Student: The target is transcription elongation factor GreA from Planctomycetota, possibly just one domain of it. GreA helps stalled RNA polymerase resume transcription.
Target sequence: MHDIMPISQTGYDKLKEELSELEKEAVRVRQRVAEAREQGDLKENGEYIYGRQQLGFIEGRLAEIRGKLNFSKVIDCRQVSCDRADFGTVVTLCNLDNQQTVVYHLLGPYDADVVDNGISIKSPVGEALFGLAPGEKVEVNVPRGLIQYKLLDVKTADFS
Starting binder, 63 residues: QSPEIELIKAKIEKARRHGGLRELQKLRRYIMKRYTEASEDDRREYFKLLMRAERVNRKLEAI

The predicted pose of the binder on its target:
């Protein structure tokens, strides 16, 4: 992994919580596998096979979460400049095709889901908005077609 | 079968058909939480959902 991604403190803490809970589960599953193995002088058993499958899945998810933690840098969203759309800012957009206003919280690829209105700076909309100042317009190519937005406002998040 | 499990299956299928990686990541976190909280009987059902969601996640990330 070459790139370090920005992450909110909330997102980082969620990943650490998930890691901790999954590490506990891995211990439990390893124990059940060991117990099933002791009885496996006979041929097999669904519990051993199932446990090995669980452990493989869990170890894969642990590696994924550890990777996200290792290749992220915590940014205090409350201290990010809001002169331009950037990681940690809250942006207000006008969809110029229908005049609807939408508010997004710009976050990283690992924590865009921690709030309901979060989008990743790596998403099509996030990439297009990055660096724009209020008043500027952008056209975004999304799966449904082209959308024109006008950036109305950029605020610092009340969110870390 | 519980209404929650059926809802999760529907959300996984929606992600498979229409994309929505952000919503899928939120769902993957939720299923994992439910899995770790579940009784032994229910853990197997949530584990199946975890596996299904993971297959869809790999497909969507490959795009």
């Amino acid at each position: 992994m070459h790139d370090i991604m920005p992450i909110s403190q909330t997102g980082y803490d969620k990943l650490k919580e998930e890691l901790s809970e999954l590490e506990k589960e891995a211990v439990r599953v390893r124990q059940r596998v060991a117990e099933a193995r002791e009885q496996g002088d006979l041929k097999e058993n669904g519990e051993y096979i199932y446990g090995r499958q669980q452990l493989g899945f869990i170890e894969g998810r642990l590696a994924e979460i550890r990777g996200k933690l290792n290749f992220s840098k915590v940014i205090d969203c409350r201290q990010v400049s809001c002169d331009r759309a950037d990681f940690g800012t809250v942006v207000t957009l006008c969809n110029l095709d229908n005049q609807q206003t939408v508010v997004y919280h710009l976050l990283g690829p690992y924590d865009a889901d921690v709030v309901d209105n979060g989008i990743s700076i790596k998403s099509p909309v996030g990439e297009a908005l990055f660096g724009l100042a209020p008043g500027e317009k952008v056209e975004v190519n999304v799966p449904r077609g082209l959308i024109q937005y006008k950036l109305l406002d950029v605020k610092t998040a009340d969110f870390s | 079968q519980s209404p929650e499990i059926e809802l999760i299956k529907a959300k996984i299928e929606k992600a498979r058909r229409h994309g929505g990686l952000r919503e899928l990541q939120k769902l993957r976190r939720y299923i994992m939480k439910r899995y770790t909280e579940a009784s032994e009987d229910d853990r197997r059902e949530y584990f199946k959902l975890l596996m299904r969601a993971e297959r869809v996640n790999r497909k969507l990330e490959a795009i």
How does this binder sit?

Tutor: Every structure and outcome we discuss is computed, not measured, so take them as a model's expectations and not as laboratory results. In the starting model, the binder's helices 2 and 3 do the work. Helix 2 lies near the target's acidic loop, where Arg29 pairs with Asp113 and also with Glu18 on a target helix. Binder Arg22 hydrogen-bonds to the loop's backbone, and Tyr35 to the target's Glu25 and Gln54. On helix 3, binder Phe47, Leu50, Met51 and Glu54 gather around the target's Phe57, while Arg43 and Arg44 pair with the target's Glu25 and Glu47.

Student: Take R22N, F47G and L50E together. Arg22 holds the backbone of the target's Val115, Asp116 and Gly118; Phe47 lies against Tyr50, Gln53, Gln54 and Phe57; Leu50 covers Phe57. What follows?

Tutor: This variant scores far below the parent sequence, which stays as it is. The binder shifts to a different pose. Asn22 has no steady contact, Gly47 only grazes the target's Phe57, and Glu50 still touches it. Probably the loss of the aromatic ring at 47 matters, but the three changes can't be separated.

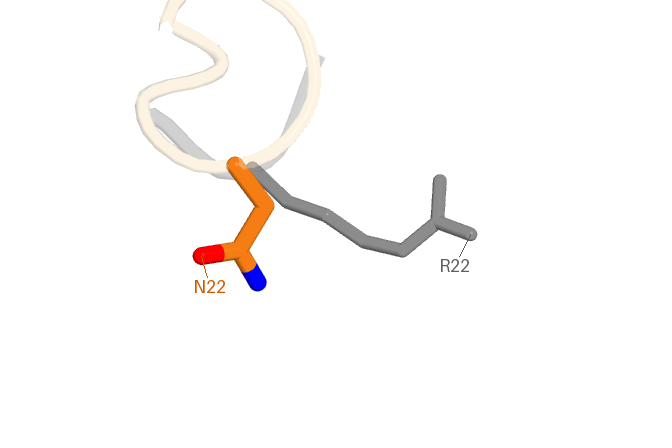
R22N in close-up, old side chain gray and new one orange; no target residue, which would be blue, is close enough to be drawn. In every panel, a dashed line is a polar contact in that particular model; a bond that most other predictions lack is treated as absent in the text.

Student: Next, R22S, T36S and M51Q on the same parent. Thr36, on helix 2, only brushes the target's Glu21 and Glu25, and Met51 sits on Phe57.

Tutor: It scores below the parent, though not by the widest margin, and isn't kept. Ser22 keeps a hydrogen bond to Val115's backbone and touches Asp116, Ser36 loses its faint contact, and Gln51 stays on Phe57. A polar side chain is likely a poorer partner for that ring than methionine, though the contacts alone don't settle it.

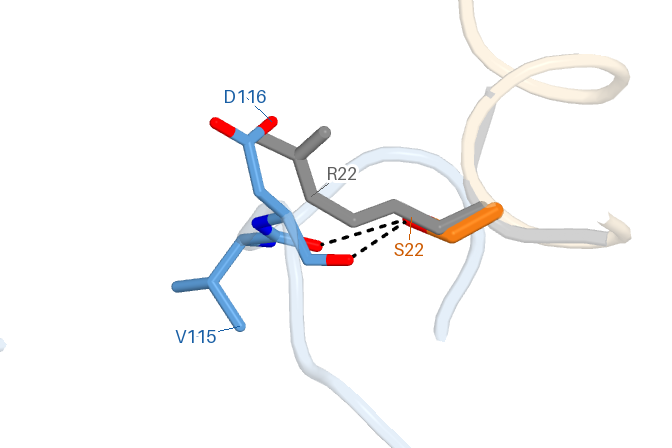
R22S beside the target's Val115 and Asp116.

Student: What about Q25R, M32K and E40K? Gln25 grazes the target's Asp113, Met32 lies on Leu22 and Arg61, and Glu40, in the loop between helices 2 and 3, pairs with Arg32.

Tutor: This one scores far below the parent and is dropped. The model finds no reliable placement, so there are no new contacts to read. One likely factor is charge: lysine at 32 and 40 would face the target's arginines.

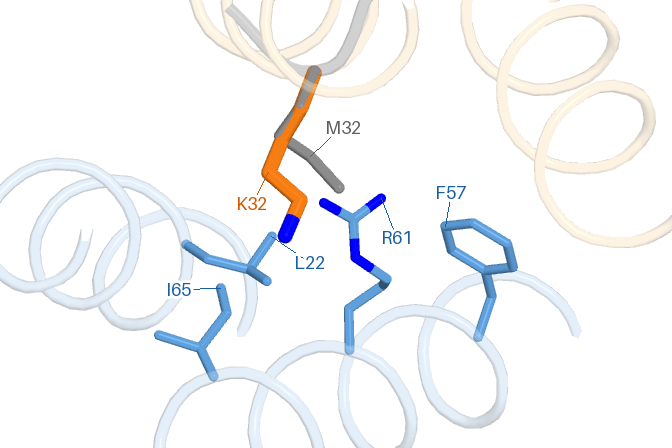
M32K near the target's Leu22, Phe57, Arg61 and Ile65.

Student: And R29M, R43E and L50M? Arg29 pairs with the target's Glu18 and Asp113, Arg43 pairs with Glu25 and lies near Arg28, and Leu50 covers Phe57.

Tutor: The variant scores below the parent, which stands. The pose changes: Met29 now rests on the target's Tyr50, Glu43 has no steady contact, and Met50 remains on Phe57. Two positive charges that faced acidic residues are gone, which plausibly explains the drop.

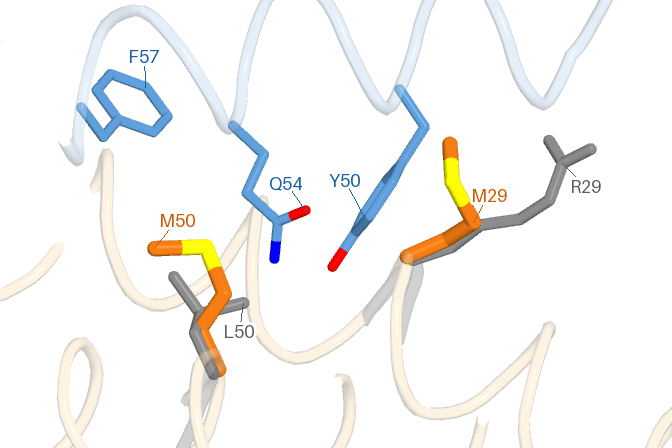
R29M and L50M near the target's Tyr50, Gln54 and Phe57.

Student: Now E37R, R43K and R58K. Glu37 on helix 2 and Arg58 on helix 3 have no steady contact, while Arg43 has the contacts just described.

Tutor: It scores above the parent and becomes the new parent sequence. Arg37 forms salt bridges with the target's Glu17 and Glu21. Lys43 keeps its pairing with Glu25, and Lys58 still touches nothing steadily. The new charge pairing at 37 is the likeliest contributor, although no variant tests it alone.

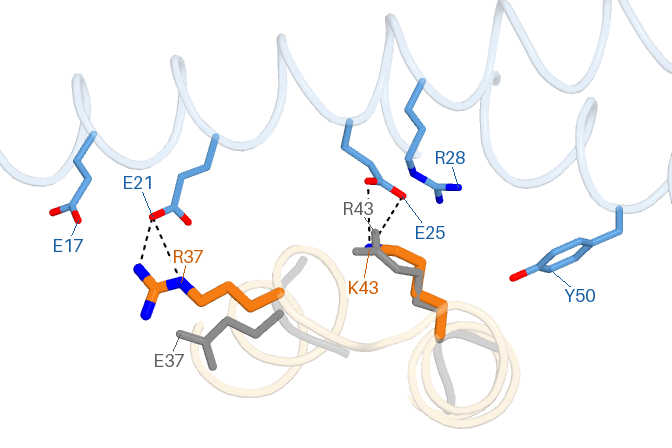
R43K and E37R near the target's Glu17, Glu21, Glu25, Arg28 and Tyr50.

Student: On this new parent, try R29F, Y35F and M51K. Arg29 now touches the target's Ala112 and pairs with Asp113; Tyr35 hydrogen-bonds to Glu25 and Gln54; Met51 sits on Phe57.

Tutor: Far below the parent, so it goes no further. No dependable pose emerges. Phe35 can't make the hydrogen bonds of a tyrosine hydroxyl, which may contribute, alongside the lost charge at 29 and the added one at 51.

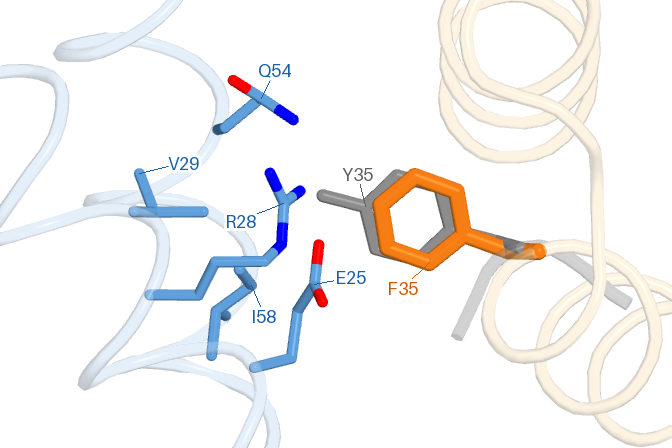
Y35F near the target's Glu25, Arg28, Val29, Gln54 and Ile58.

Student: Then E40D, L50Y and E54Y? Glu40 pairs with the target's Arg28 and Arg32, and both Leu50 and Glu54 lie against Phe57.

Tutor: This scores far below the parent and is set aside. The binder has no trustworthy placement. Aspartate keeps the charge but is shorter, and tyrosine at 50 is bulkier than leucine; either could hurt, and the contacts don't say which.

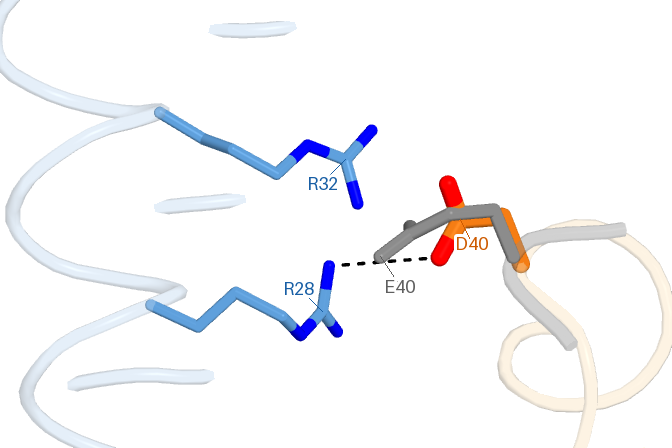
E40D near the target's Arg28 and Arg32.

Student: What do R29I, F47L and M51D do? Those positions hold the Asp113 pairing, the broad contact with Tyr50, Gln53, Gln54 and Phe57, and a further contact with Phe57.

Tutor: Again the score falls far below the parent, which is retained. The model can't place the variant with confidence. Leu47 is greasy but not aromatic, and Asp51 would put a charge by the target's Phe57, so both are suspects.

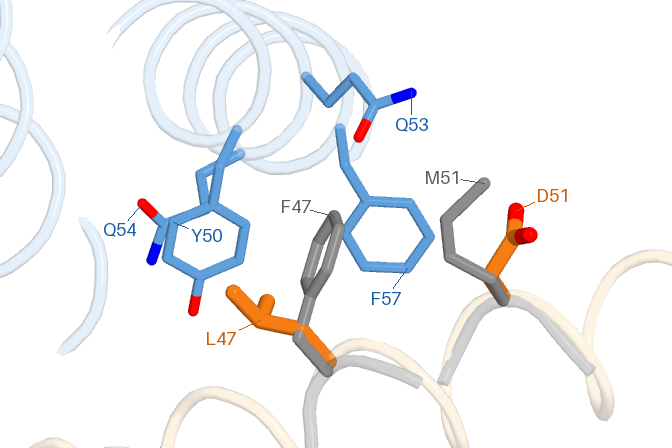
F47L and M51D near the target's Tyr50, Gln53, Gln54 and Phe57.

Student: And R29T, E40Y and E54L, replacing the Asp113 partner, the Arg28 and Arg32 partner, and a neighbour of Phe57?

Tutor: It lands far below the parent and isn't adopted. Here the contacts are readable: Thr29 just skims the target's Asp113, Tyr40 rests on Arg32 without a salt bridge, and Leu54 has no steady contact. Losing charge pairs at both 29 and 40 is a reasonable explanation.

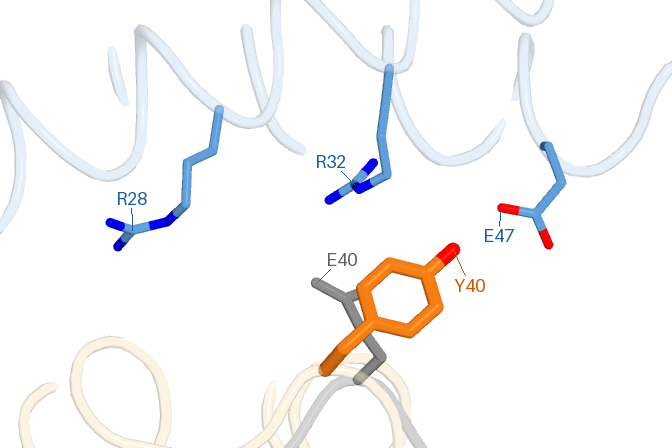
E40Y near the target's Arg28, Arg32 and Glu47.

Student: Consider R29H, R44Y and F47N. Arg44 pairs with the target's Glu47 and lies on Tyr50; the other two have the roles we've covered.

Tutor: The variant scores far below the parent, and nothing carries forward. Its pose is too uncertain to interpret. Tyr44 can't supply arginine's positive charge for Glu47, and Asn47 gives up the aromatic ring, so the result probably reflects some mix of these.

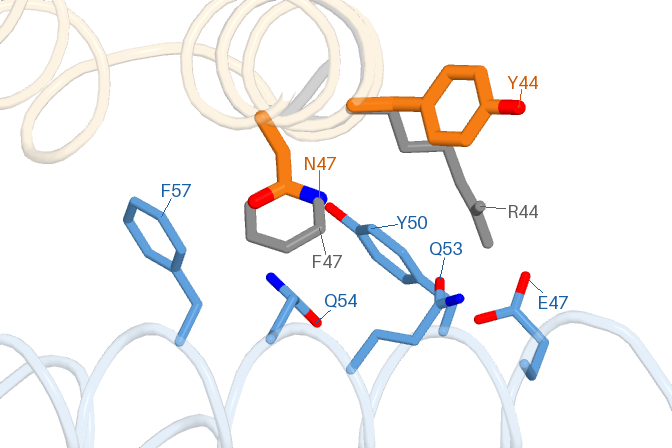
F47N and R44Y near the target's Glu47, Tyr50, Gln53, Gln54 and Phe57.

Student: How about M32N, E40K and R44H? Met32 now touches the target's Leu22, Phe57 and Arg61.

Tutor: Another score far below the parent, so no update. No firm placement appears. Lys40 would set positive against the positive Arg28 and Arg32, the clearest liability of the three, though Asn32 is also smaller and more polar than methionine.

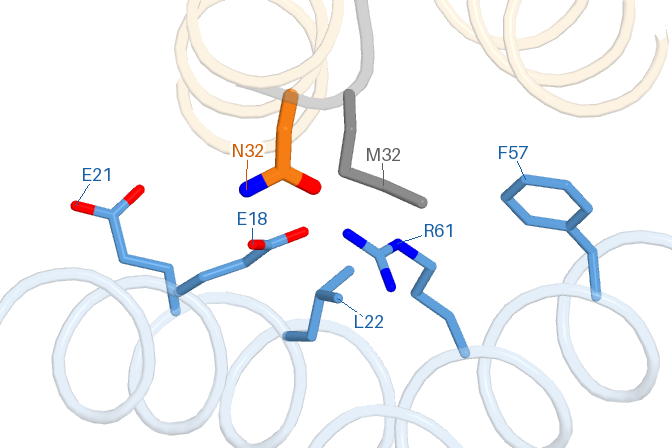
M32N near the target's Glu18, Glu21, Leu22, Phe57 and Arg61.

Student: Next, R22I, T36L and E54Y. In this parent Arg22 only grazes the target's Gly118, Thr36 brushes Glu21, Leu22 and Glu25, and Glu54 lies on Phe57.

Tutor: This variant scores level with the parent, and the parent is kept. Ile22 has no steady contact, Leu36 rests on the target's Glu25, and Tyr54 reaches both Phe57 and Arg61. Met32 loses its touch on Arg61, so gains and losses may roughly cancel.

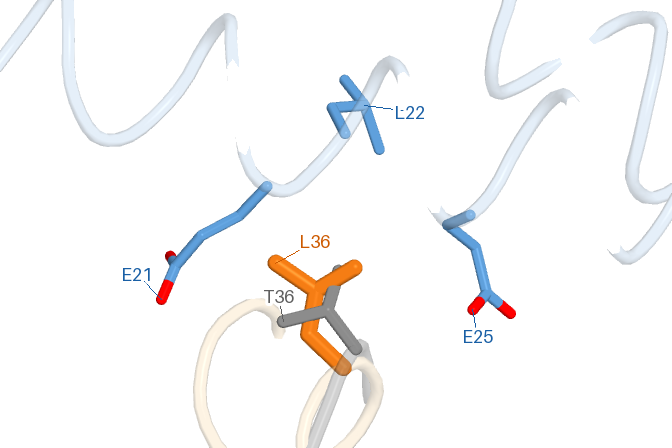
T36L near the target's Glu21, Leu22 and Glu25.

Student: And R28K, Y35Q and E54N? Arg28 on helix 2 sits near the target's Arg61, like against like; Tyr35 and Glu54 are as before.

Tutor: It comes in far below the parent and is discarded, with no settled pose. Lys28 keeps the same charge facing Arg61, so it offers no relief there. Gln35 lacks the aromatic ring of Tyr35, a likely cost, but the blame can't be divided.

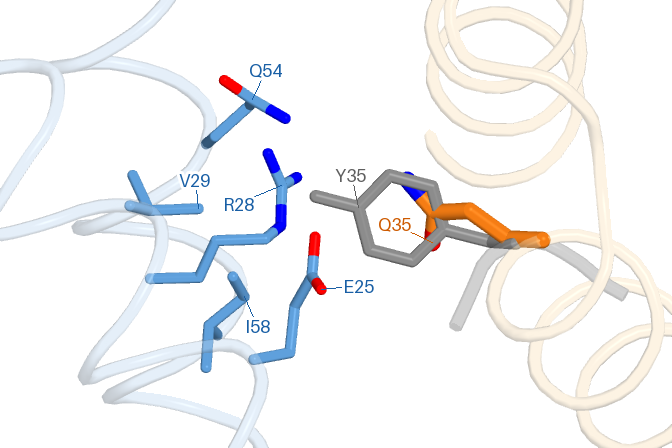
Y35Q near the target's Glu25, Arg28, Val29, Gln54 and Ile58.

Student: What about the gentler-looking M32Q, R44K and F47Y?

Tutor: The score is still far below the parent, which remains in place. Yet Gln32 hydrogen-bonds to the target's Glu18 and Arg61, Lys44 keeps its pairing with Glu47, and Tyr47 still covers Tyr50 and Gln54, with a hydrogen bond to Gln53's backbone. Tyr47 does lose Phe57, but these contacts don't readily explain so large a drop.

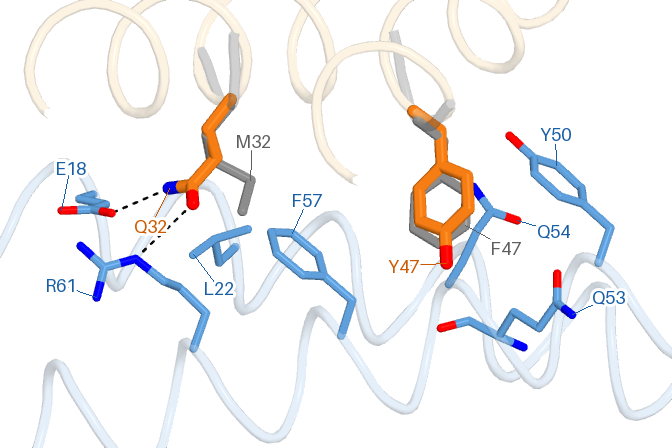
F47Y and M32Q near the target's Glu18, Leu22, Tyr50, Gln53, Gln54, Phe57 and Arg61.

Student: Now R28Y, K48Q and E54Y. Arg28 has that like-charge neighbour, Arg61; Lys48 on helix 3 has no steady contact; Glu54 lies on Phe57.

Tutor: This scores above the parent and takes its place. Tyr28 hydrogen-bonds to the target's Glu18 and Arg61, Tyr54 touches Phe57 and Arg61 and hydrogen-bonds to Glu64, and Gln48 merely skims Gln53. Replacing a repelled charge with a polar aromatic at 28 likely helps; E54Y alongside other changes gave no gain earlier.

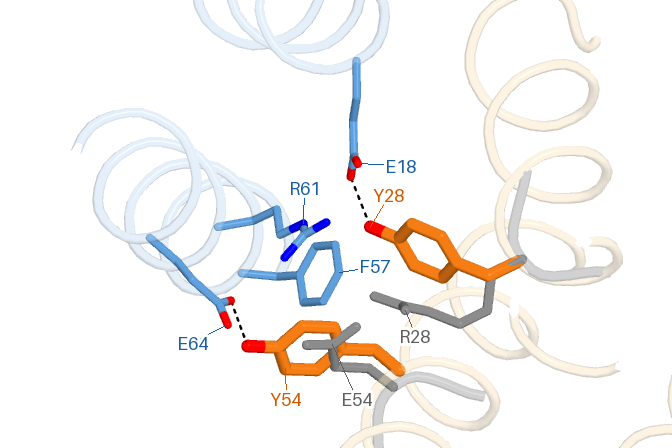
E54Y and R28Y near the target's Glu18, Phe57, Arg61 and Glu64.

Student: From there, A15I, K26R and T36L? Ala15 on helix 1 touches nothing steadily, Lys26 lies on Asp113, and Thr36 hydrogen-bonds to Glu21.

Tutor: No real difference: it scores on a par with the parent, which stays. Arg26 gains salt bridges with the target's Asp113 and Asp116, and Leu36 swaps its hydrogen bond for contact with Glu21 and Glu25. Arg22 meanwhile loses its own pairing with Asp113, perhaps offsetting the gain.

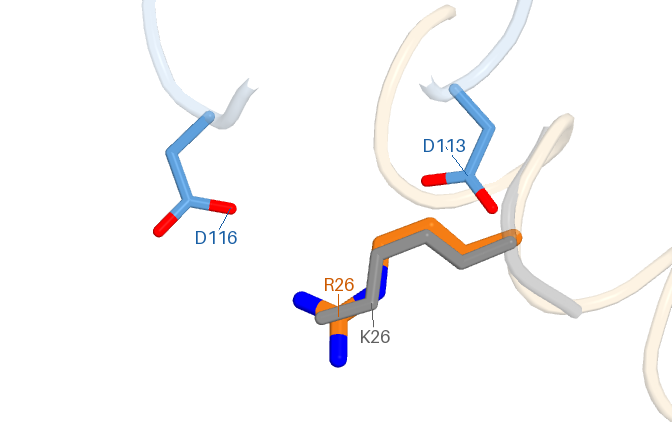
K26R near the target's Asp113 and Asp116.

Student: Then R22V, I31V and I63Q. Arg22 pairs with the target's Asp113 and Asp116 and holds Val115's backbone. Ile31 has no steady contact, and Ile63, at the tail, grazes Pro143.

Tutor: The variant scores above the parent and replaces it. Val22 keeps only a touch on Asp116, Val31 still contacts nothing steadily, and Gln63 grazes Pro124. Lys26 now pairs with Asp116, so it may take over part of Arg22's role; otherwise the contacts leave the gain largely unexplained.

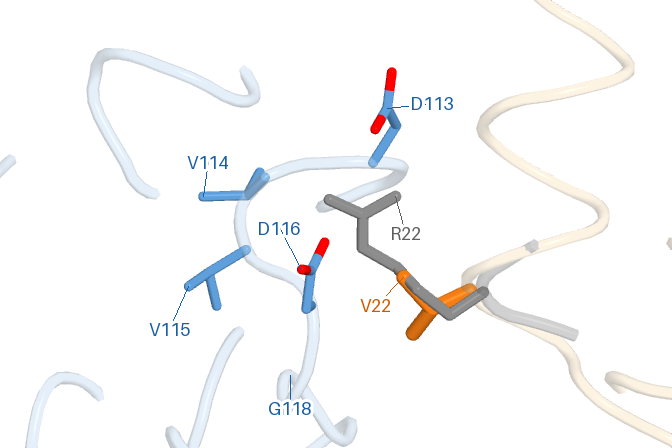
R22V near the target's Asp113, Val114, Val115, Asp116 and Gly118.

Student: Finally, E6A, Y28F and T36L. Glu6 on helix 1 has no steady contact, Tyr28 hydrogen-bonds to Glu18 and Arg61, and Thr36 hydrogen-bonds to Glu21.

Tutor: It scores far below the parent, so the parent survives. Phe28 moves onto the target's Phe57 and loses both hydrogen bonds; Leu36 touches Glu21, Leu22 and Glu25; Ala6 has no contact. The missing hydroxyl at 28 is the likely culprit, since T36L also appears in two variants that hold level.

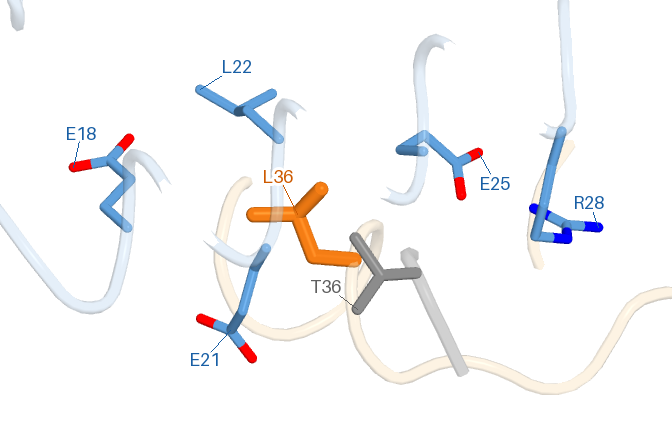
T36L near the target's Glu18, Glu21, Leu22, Glu25 and Arg28.

Student: So which sequence is best overall?

Tutor: The one formed by R22V, I31V and I63Q on top of the two earlier improved sets. It scores far above the starting design.
Best design: QSPEIELIKAKIEKARRHGGLVELQKLYRYVMKRYTRASEDDKREYFQLLMRAYRVNKKLEAQ

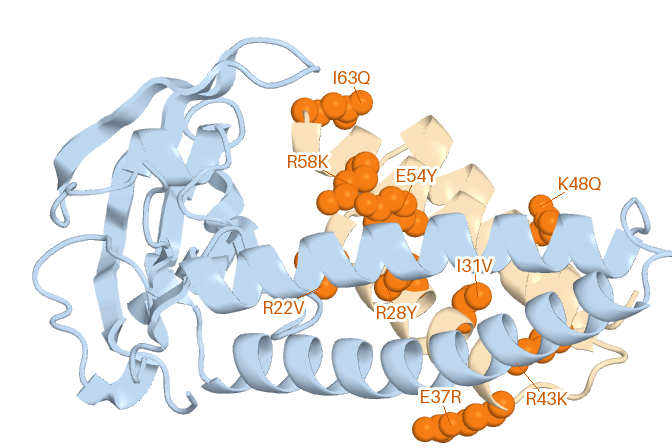
The whole final complex, target pale blue and binder pale orange, with side chains that differ from the start as orange spheres.

Student: What does this target want from a binder?

Tutor: The predictions favor an aromatic anchor, phenylalanine, at binder 47, against the target's Tyr50 and Phe57; Gly, Leu, Asn and even Tyr there all come in losing sets. Around it, they favor Leu50 and Met51, with polar or charged replacements best avoided. Met32 also looks worth keeping, as Lys, Asn and Gln all accompany large drops.

Positive charge suits the target's acidic residues: Arg29 by Asp113, Arg37 by Glu17 and Glu21, Lys43 by Glu25, Arg44 by Glu47. Every replacement of Arg29 sits in a losing set. At loop position 40, glutamate suits the target's Arg28 and Arg32, and lysine is a poor bet.

Tyrosine looks best at 28 and 35, where it can both stack bulk and hydrogen-bond. At 54 it appears in winning, level and losing sets, so it's promising but no guarantee. Positions 22 and 36 look more forgiving: valine at 22 sits in the best design, and leucine at 36 twice changes little. Because substitutions always arrive in threes, these are leanings, not isolated effects.